# Antibody substitutions against a bacterial dehydratase

The target is a putative bacterial pterin-4-alpha-carbinolamine dehydratase: MRTNDANKLLANRSCRSCVWGVKLPGEKIGEYKSQISSEWSFESDGGIEKLYRRWKFKNFNEAKAFVDKISELAEAEGHHPDITFSYDYVEIVLYTHKAGGLAEEDFILAAKIDKIL

The starting antibody Fv, numbered sequentially along each chain, is: VH: EVQLVESGGGLVQPGGSLRLSCAASGFTISDGWIHWVRQSPGKGLEWVARIIPSQDSPRYADSVKGRFTISADTSKNTAYLQMNSLRAEDTAIYYCSRKPHDSEVALDYWGQGTLVTVSS VL: DIQMTQSPILLSASVGDRVTITCRASQDIIDNLAWYQQRTNGSPRLLIYSASKLQSGVPSRFSGSRSGTDFTLTISSLQPEDEADYYCQQDYLLPYTFGAGTKVEIK

This is the structural model for those sequences.
Amino acid sequence: MRTNDANKLLANRSCRSCVWGVKLPGEKIGEYKSQISSEWSFESDGGIEKLYRRWKFKNFNEAKAFVDKISELAEAEGHHPDITFSYDYVEIVLYTHKAGGLAEEDFILAAKIDKIL
Amino acid sequence: EVQLVESGGGLVQPGGSLRLSCAASGFTISDGWIHWVRQSPGKGLEWVARIIPSQDSPRYADSVKGRFTISADTSKNTAYLQMNSLRAEDTAIYYCSRKPHDSEVALDYWGQGTLVTVSS
Amino acid sequence: DIQMTQSPILLSASVGDRVTITCRASQDIIDNLAWYQQRTNGSPRLLIYSASKLQSGVPSRFSGSRSGTDFTLTISSLQPEDEADYYCQQDYLLPYTFGAGTKVEIK
Repeated sequence: MRTNDANKLLANRSCRSCVWGVKLPGEKIGEYKSQISSEWSFESDGGIEKLYRRWKFKNFNEAKAFVDKISELAEAEGHHPDITFSYDYVEIVLYTHKAGGLAEEDFILAAKIDKIL
Repeated sequence: EVQLVESGGGLVQPGGSLRLSCAASGFTISDGWIHWVRQSPGKGLEWVARIIPSQDSPRYADSVKGRFTISADTSKNTAYLQMNSLRAEDTAIYYCSRKPHDSEVALDYWGQGTLVTVSS
Repeated sequence: DIQMTQSPILLSASVGDRVTITCRASQDIIDNLAWYQQRTNGSPRLLIYSASKLQSGVPSRFSGSRSGTDFTLTISSLQPEDEADYYCQQDYLLPYTFGAGTKVEIK
């Protein structure tokens, strides 16, 4: 996908307009991978493809503030990541259970999360 | 110019421990993902662990989970592999390698390897 | 885990020959495949990344290609210094996995 075509960028799309729970073919995953931060790690967990990323913070208040922003975004989009946080970090896991792997909504949310900080 | 130098291998009894070091030069380890890969005569090349130093995010192969701990000290530009509860099947040459951040390039630089032998 | 099936296990060829090594992934990995060379007593050396891209400093006689989940490393004209073991590796998903290797011998 061309990065200078702003109307087609994942960060400008809405998860609410997706066909939910449809596992992406490899070609689409390759395309969408170029639109999210290289900080996201692609991993298989129990045969399920997932996106993982961790952020480090100075203290719990900063970690919680980031979680609050992710939570607002997830509610607005209708798609919710697994969120783990502690004193000085937040970890996000994205996948779509119904799809059994990565779906368009996972990449849309990852791209939007990239823009929070 | 990029170099990775492993150290800390040796002979150890089953159940013993070793700590491997991977000293990096020519790049900052925060700019890449650091991997440990081992090689044994019967099993070939096997991925062991990865750390993303900027995230402090470790990952492990199932065969070593709970026994090995990967870490990074960015002030020393060095990654470590703490190996506990060693078994005969952990006998291998251990390499550290780099996957560049923000690059589609694979494991582009490898150290010389350090031999770990686990034997009674 | 993604299995990487590499063939042949052993390949014997003469200097100047065209050599082909294949690797098959057990699932779609897109173009996330690398080829490594390892000479006797040496460390792995990256030759090809992203299935077909030549790493800097690698001779142009090395090339890689992809057809679906089938990947090929080609040495267009085998040289004496190409005697080595060759490995494919997927870097699509952790855990990363390697092929079992191909030993290339000079006759």

All structures and outcomes here are computed, and none has been confirmed by experiment.

## CDR-H2 and CDR-L3 along the target's strands

Are heavy S54->N and R59->L likely to strengthen binding? No, they are predicted to weaken it sharply relative to the starting design, our reference. Heavy S54 only grazes the target, but R59 forms salt bridges with target E43 and E91. Leucine cannot replace these, which may explain why the variant finds no reliable pose.

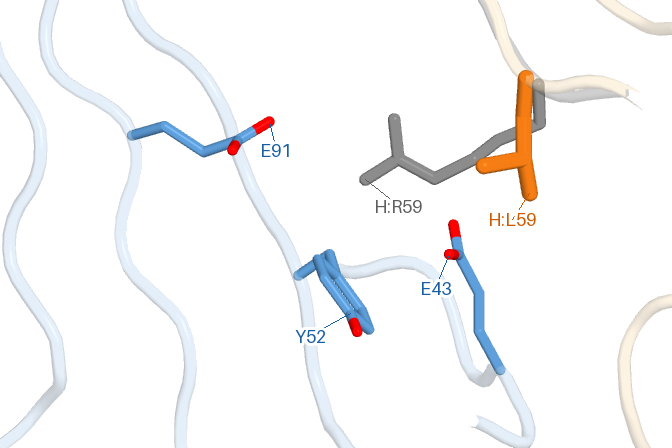
Heavy R59->L is overlaid on the reference pose near target E43, Y52 and E91, with the old side chain gray, the new orange and the target blue. Dashes in these pictures mark polar contacts in a single prediction; the discussion ignores those that don't recur across predictions.

With light D28->Y and L94->F, would you expect a stronger or weaker binder? Much weaker in the prediction, again without a dependable pose. Light D28 is peripheral, whereas L94 hydrogen-bonds backbone to backbone with target F42 and S44. A bulky ring might disturb that pairing.

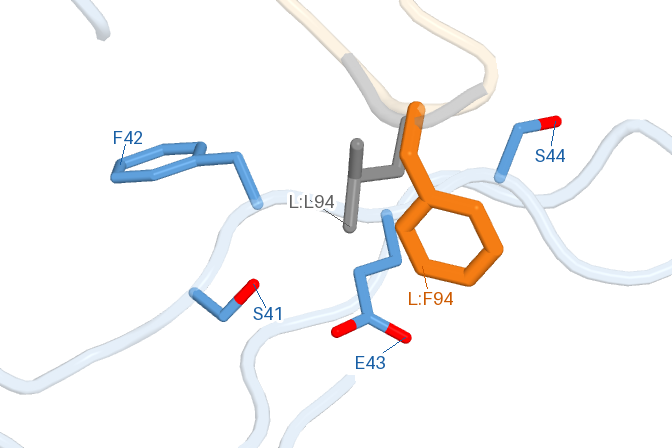
Light L94->F is overlaid on the reference pose beside target S41 to S44.

What would you anticipate from heavy W33->E and H101->L? A steep predicted decline. Heavy W33's packing against target E39 and S41 disappears, and L101 touches E39 without histidine's hydrogen bonds to S38 and E39. The new glutamate may also be unwelcome near an acidic loop.

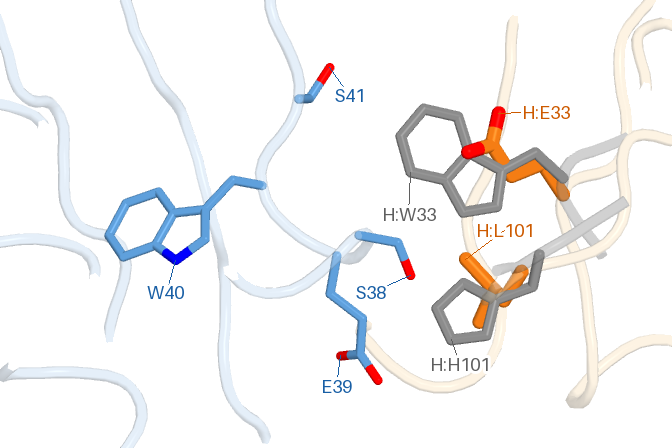
Heavy W33->E and H101->L appear with target S38 to S41.

## The heavy chain around target E39

Is heavy S54->K likely to help? No, it is probably neutral. Serine skims target E39 and K56, while lysine packs against E39 and forms a salt bridge. Exposed charge pairs often gain little over contact with water, which may apply here. The reference stays.

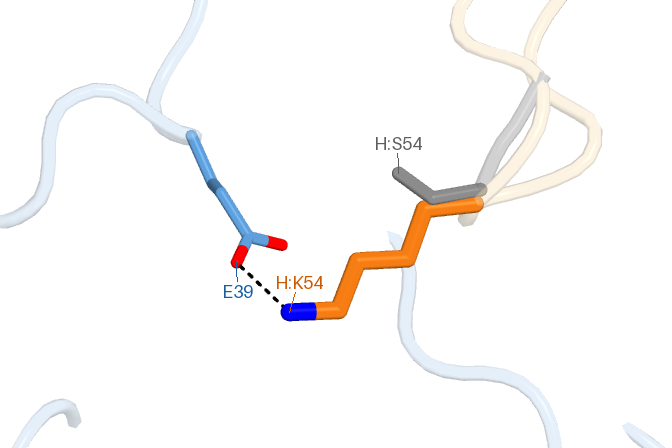
Heavy S54->K is shown beside target E39.

Would heavy R50->H and S54->Y, with light Q27->N, bind more strongly or more weakly? Far more weakly, the prediction says, and no clear pose emerges. The other two positions hardly touch the target, but heavy R50 hydrogen-bonds to target S41 and pairs with E43. Shorter, mostly uncharged histidine seems a poor stand-in.

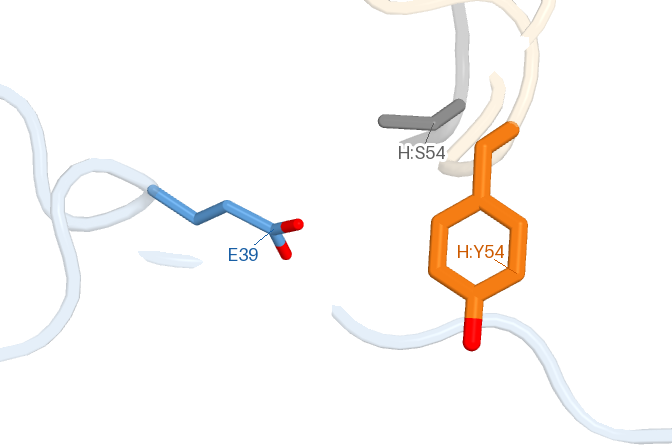
Heavy S54->Y is shown near target E39.

What outcome do you expect from heavy W33->E, I52->L and S103->D? A large predicted decline, with no trustworthy pose. Of the original residues, only heavy W33 makes substantial contact. Adding two negative charges against an acidic surface is a plausible cause.

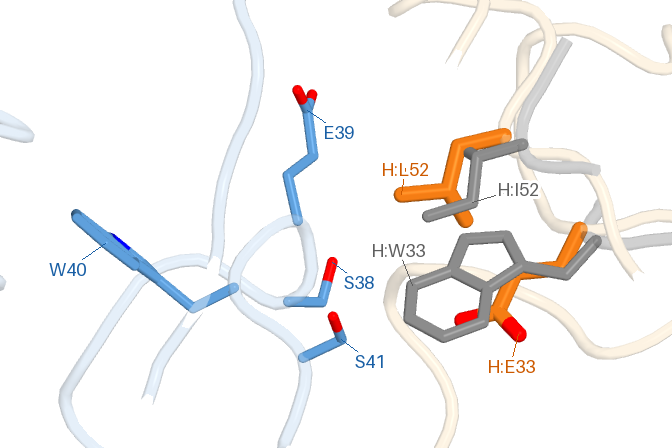
Heavy W33->E and I52->L appear with target S38 to S41.

## CDR-H3 and its partner loops

Are heavy T28->S and H101->F, with light L94->V, likely to strengthen binding? Yes, likely. Heavy F101 keeps the packing on target E39 and hydrogen-bonds to S38 through the backbone, while heavy 28 stays out of contact. Light V94 loses leucine's steady contacts and two heavy-chain hydrogen bonds vanish, but light Y92 gains target F42. No single substitution can take the credit, and all three enter the new reference.

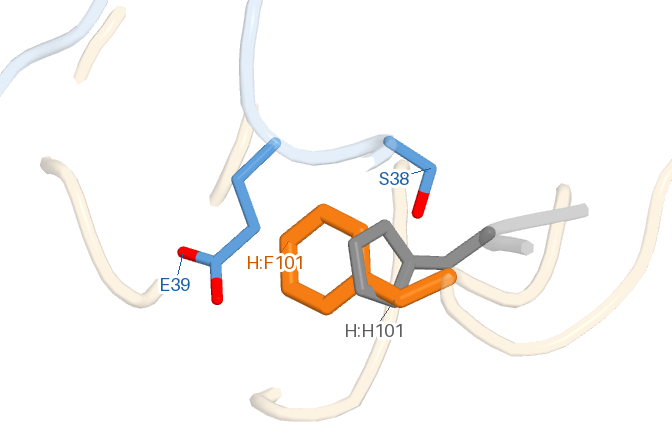
Heavy H101->F is shown against target S38 and E39.

If heavy S54->K were made in this new background, would binding be stronger or weaker? Neither; the prediction is comparable to before. Lysine again turns a glancing contact into a salt bridge with target E39, and the reference is unchanged.

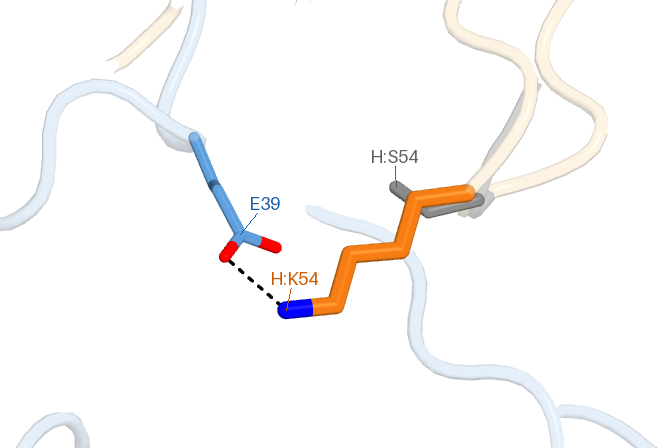
Heavy S54->K appears next to target E39.

What would you anticipate from heavy F101->Y? A predicted decline. Tyrosine retains phenylalanine's contacts with target S38 and E39, and CDR-H2 even gains some, so the contacts do not explain it. The added hydroxyl may be awkward to accommodate.

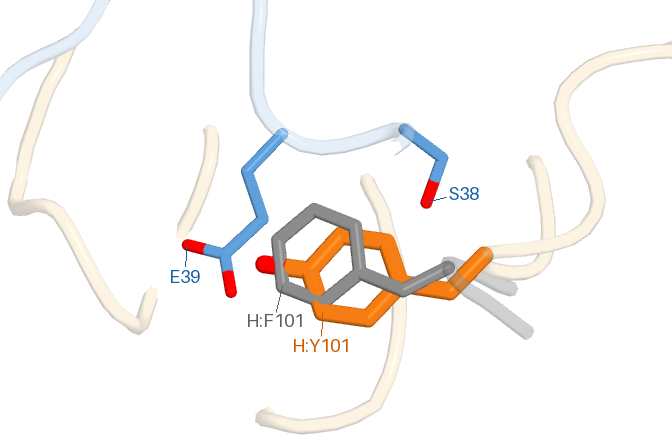
Heavy F101->Y is shown with target S38 and E39.

Is heavy S54->K together with light Y96->N likely to strengthen binding? Yes, likely, and both join the reference. Heavy K54 makes its usual salt bridge, while light 96 has no steady target contact before or after. Heavy R50 regains its hydrogen bond to target S41, D102 replaces F101 in bonding to S38, and W33 lets go of S41. Since lysine alone appears neutral, the smaller light residue probably helps indirectly, by itself or with lysine.

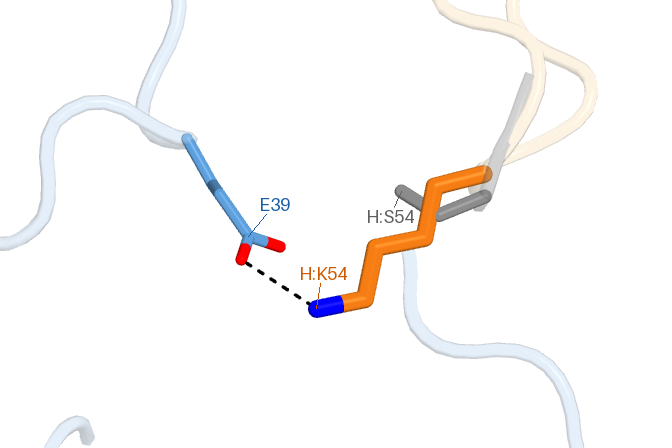
Heavy S54->K is drawn alongside target E39.

## Contacts with the target's S38 loop and nearby strands

Would heavy I52->Y and F101->N give a stronger or weaker binder? A much weaker one, as modelled. Heavy Y52 reaches target E39, which isoleucine does not, and N101 hydrogen-bonds to S38 but gives up the ring's packing. Heavy R50, Q55 and D102 each lose a hydrogen bond, suggesting that the new contacts come at the expense of the wider fit.

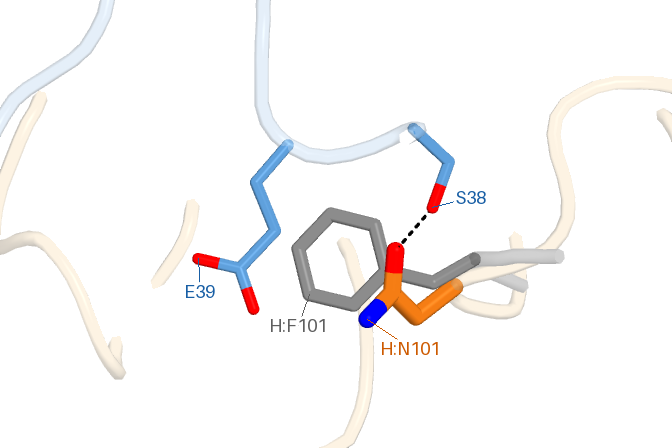
Heavy F101->N is shown near target S38 and E39.

What do you expect from heavy W33->E and F101->L, with light V94->N? A severe predicted decline. Heavy E33 makes no steady contact, and L101 still packs on target E39. Light V94, which in this reference pairs with the backbone of target F42, gives way to an asparagine bonded to E43 instead. Heavy R50, Q55 and D102 again lose hydrogen bonds, so the disturbance looks widespread.

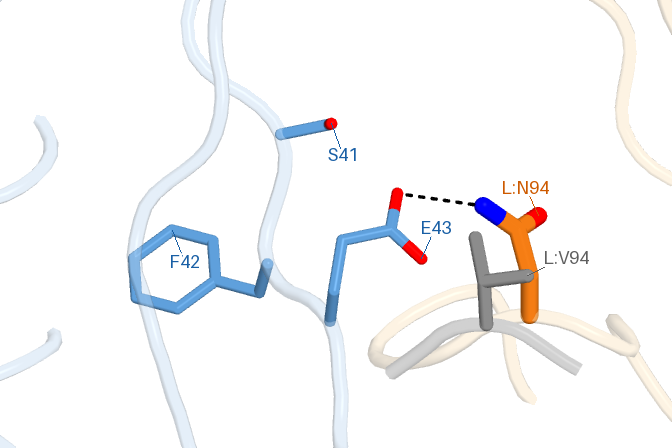
Light V94->N appears beside target S41, F42 and E43.

Are heavy F101->W and light Y92->T likely to help? No, they probably weaken binding greatly, leaving no convincing pose. Light Y92 lies against target I29, F42 and E49 and hydrogen-bonds to E49, a span too wide for threonine. Tryptophan may also crowd target S38 and E39, where phenylalanine rests.

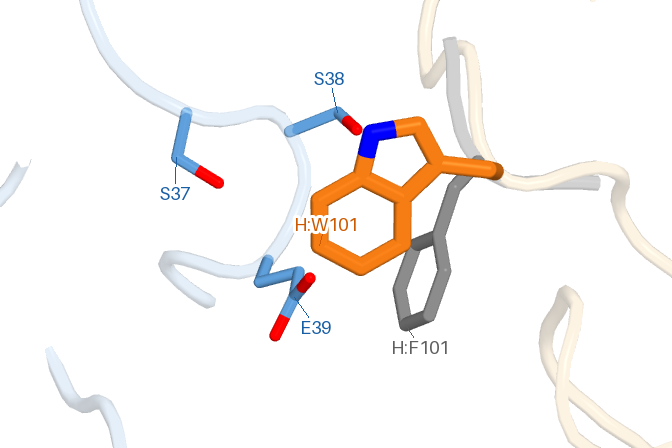
Heavy F101->W is overlaid on the reference pose near target S37, S38 and E39.

Would heavy Q55->F make binding stronger or weaker? Far weaker by prediction, with no settled pose. Glutamine hydrogen-bonds to the backbone of target E39 and R54 and packs against R54. Phenylalanine cannot make those bonds, and its failure as a lone substitution suggests that they matter.

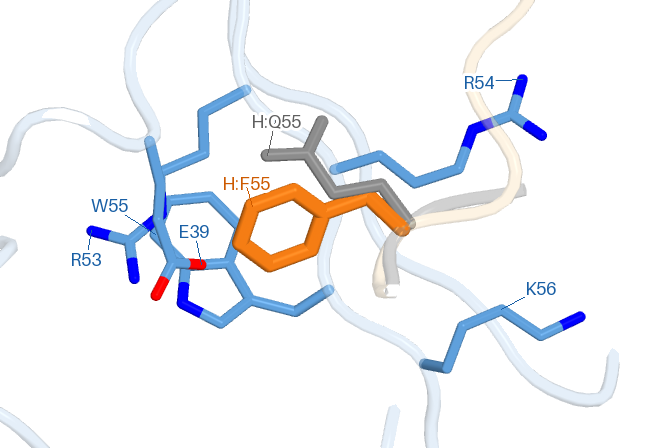
Heavy Q55->F is overlaid on the reference pose among target E39 and R53 to K56.

## CDR-L1 and CDR-H1

What would you anticipate from light D31->S? Essentially no predicted change. Neither side chain holds a steady target contact, and neighboring light N32 loses its hydrogen bond to target K33 at no evident cost. The reference keeps aspartate.

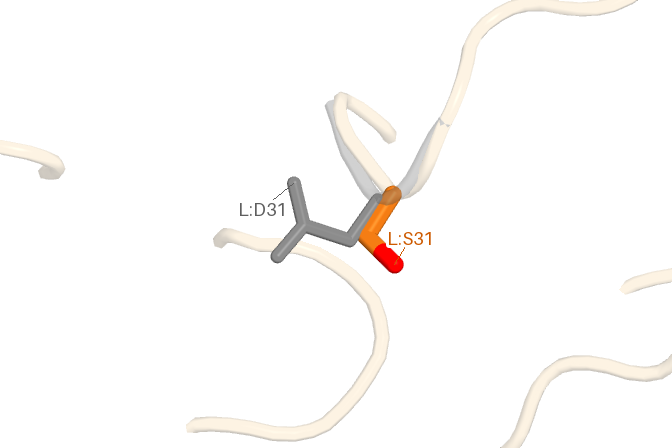
Light D31->S is shown with no target residue close enough to draw.

Is heavy W33->S likely to strengthen binding? Yes, likely, and serine is kept. In this reference tryptophan only brushes target S38. Serine makes no steady contact, while light L93 regains packing on target S44. Removing an underused ring may let the interface settle, without the charge that glutamate brings.

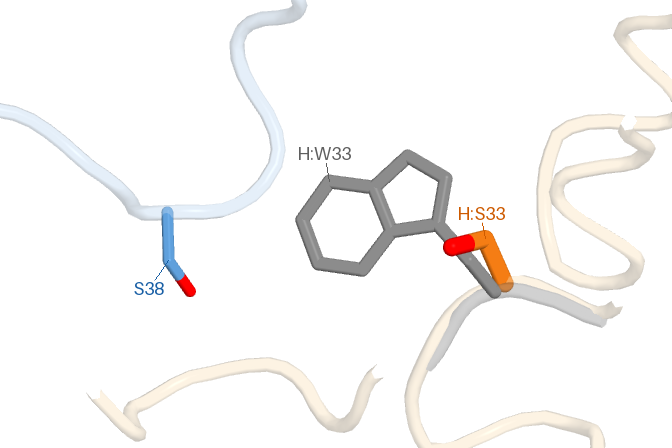
Heavy W33->S is shown near target S38.

## The whole interface

The best design carries heavy T28->S, W33->S, S54->K and H101->F with light L94->V and Y96->N. It has a confidently modelled interface and is predicted to bind far better than the start: VH: EVQLVESGGGLVQPGGSLRLSCAASGFSISDGSIHWVRQSPGKGLEWVARIIPKQDSPRYADSVKGRFTISADTSKNTAYLQMNSLRAEDTAIYYCSRKPFDSEVALDYWGQGTLVTVSS VL: DIQMTQSPILLSASVGDRVTITCRASQDIIDNLAWYQQRTNGSPRLLIYSASKLQSGVPSRFSGSRSGTDFTLTISSLQPEDEADYYCQQDYLVPNTFGAGTKVEIK

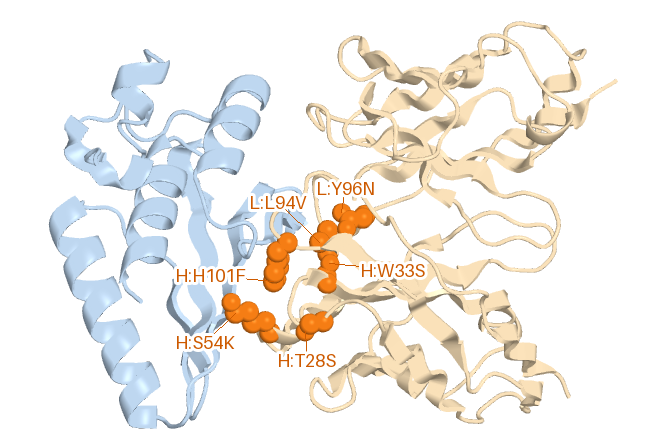
The final complex shows the target in pale blue, the binder in pale orange and the side chains that differ from the start as orange spheres.

The predictions favor arginines at heavy 50 and 59, facing target E43 and, for R59, E91. They favor glutamine at heavy 55 to hydrogen-bond with the backbone of target E39 and R54, and phenylalanine over tyrosine at heavy 101 against S38 and E39. Lysine at heavy 54 is tolerated but shows no benefit alone.

On the light chain, the favored design packs Y92 and L93 around target F42 and E49, rests I30 on the helix at target I29, and pairs the backbone of compact V94 with target F42 and S44. Smaller, uncharged residues appear to suit heavy 33 and perhaps light 96.

The clearest things to avoid are phenylalanine at heavy 55 and tyrosine at heavy 101. Adding negative charge at heavy 33, removing either arginine and shrinking light Y92 also look risky, although each is tested only alongside other substitutions.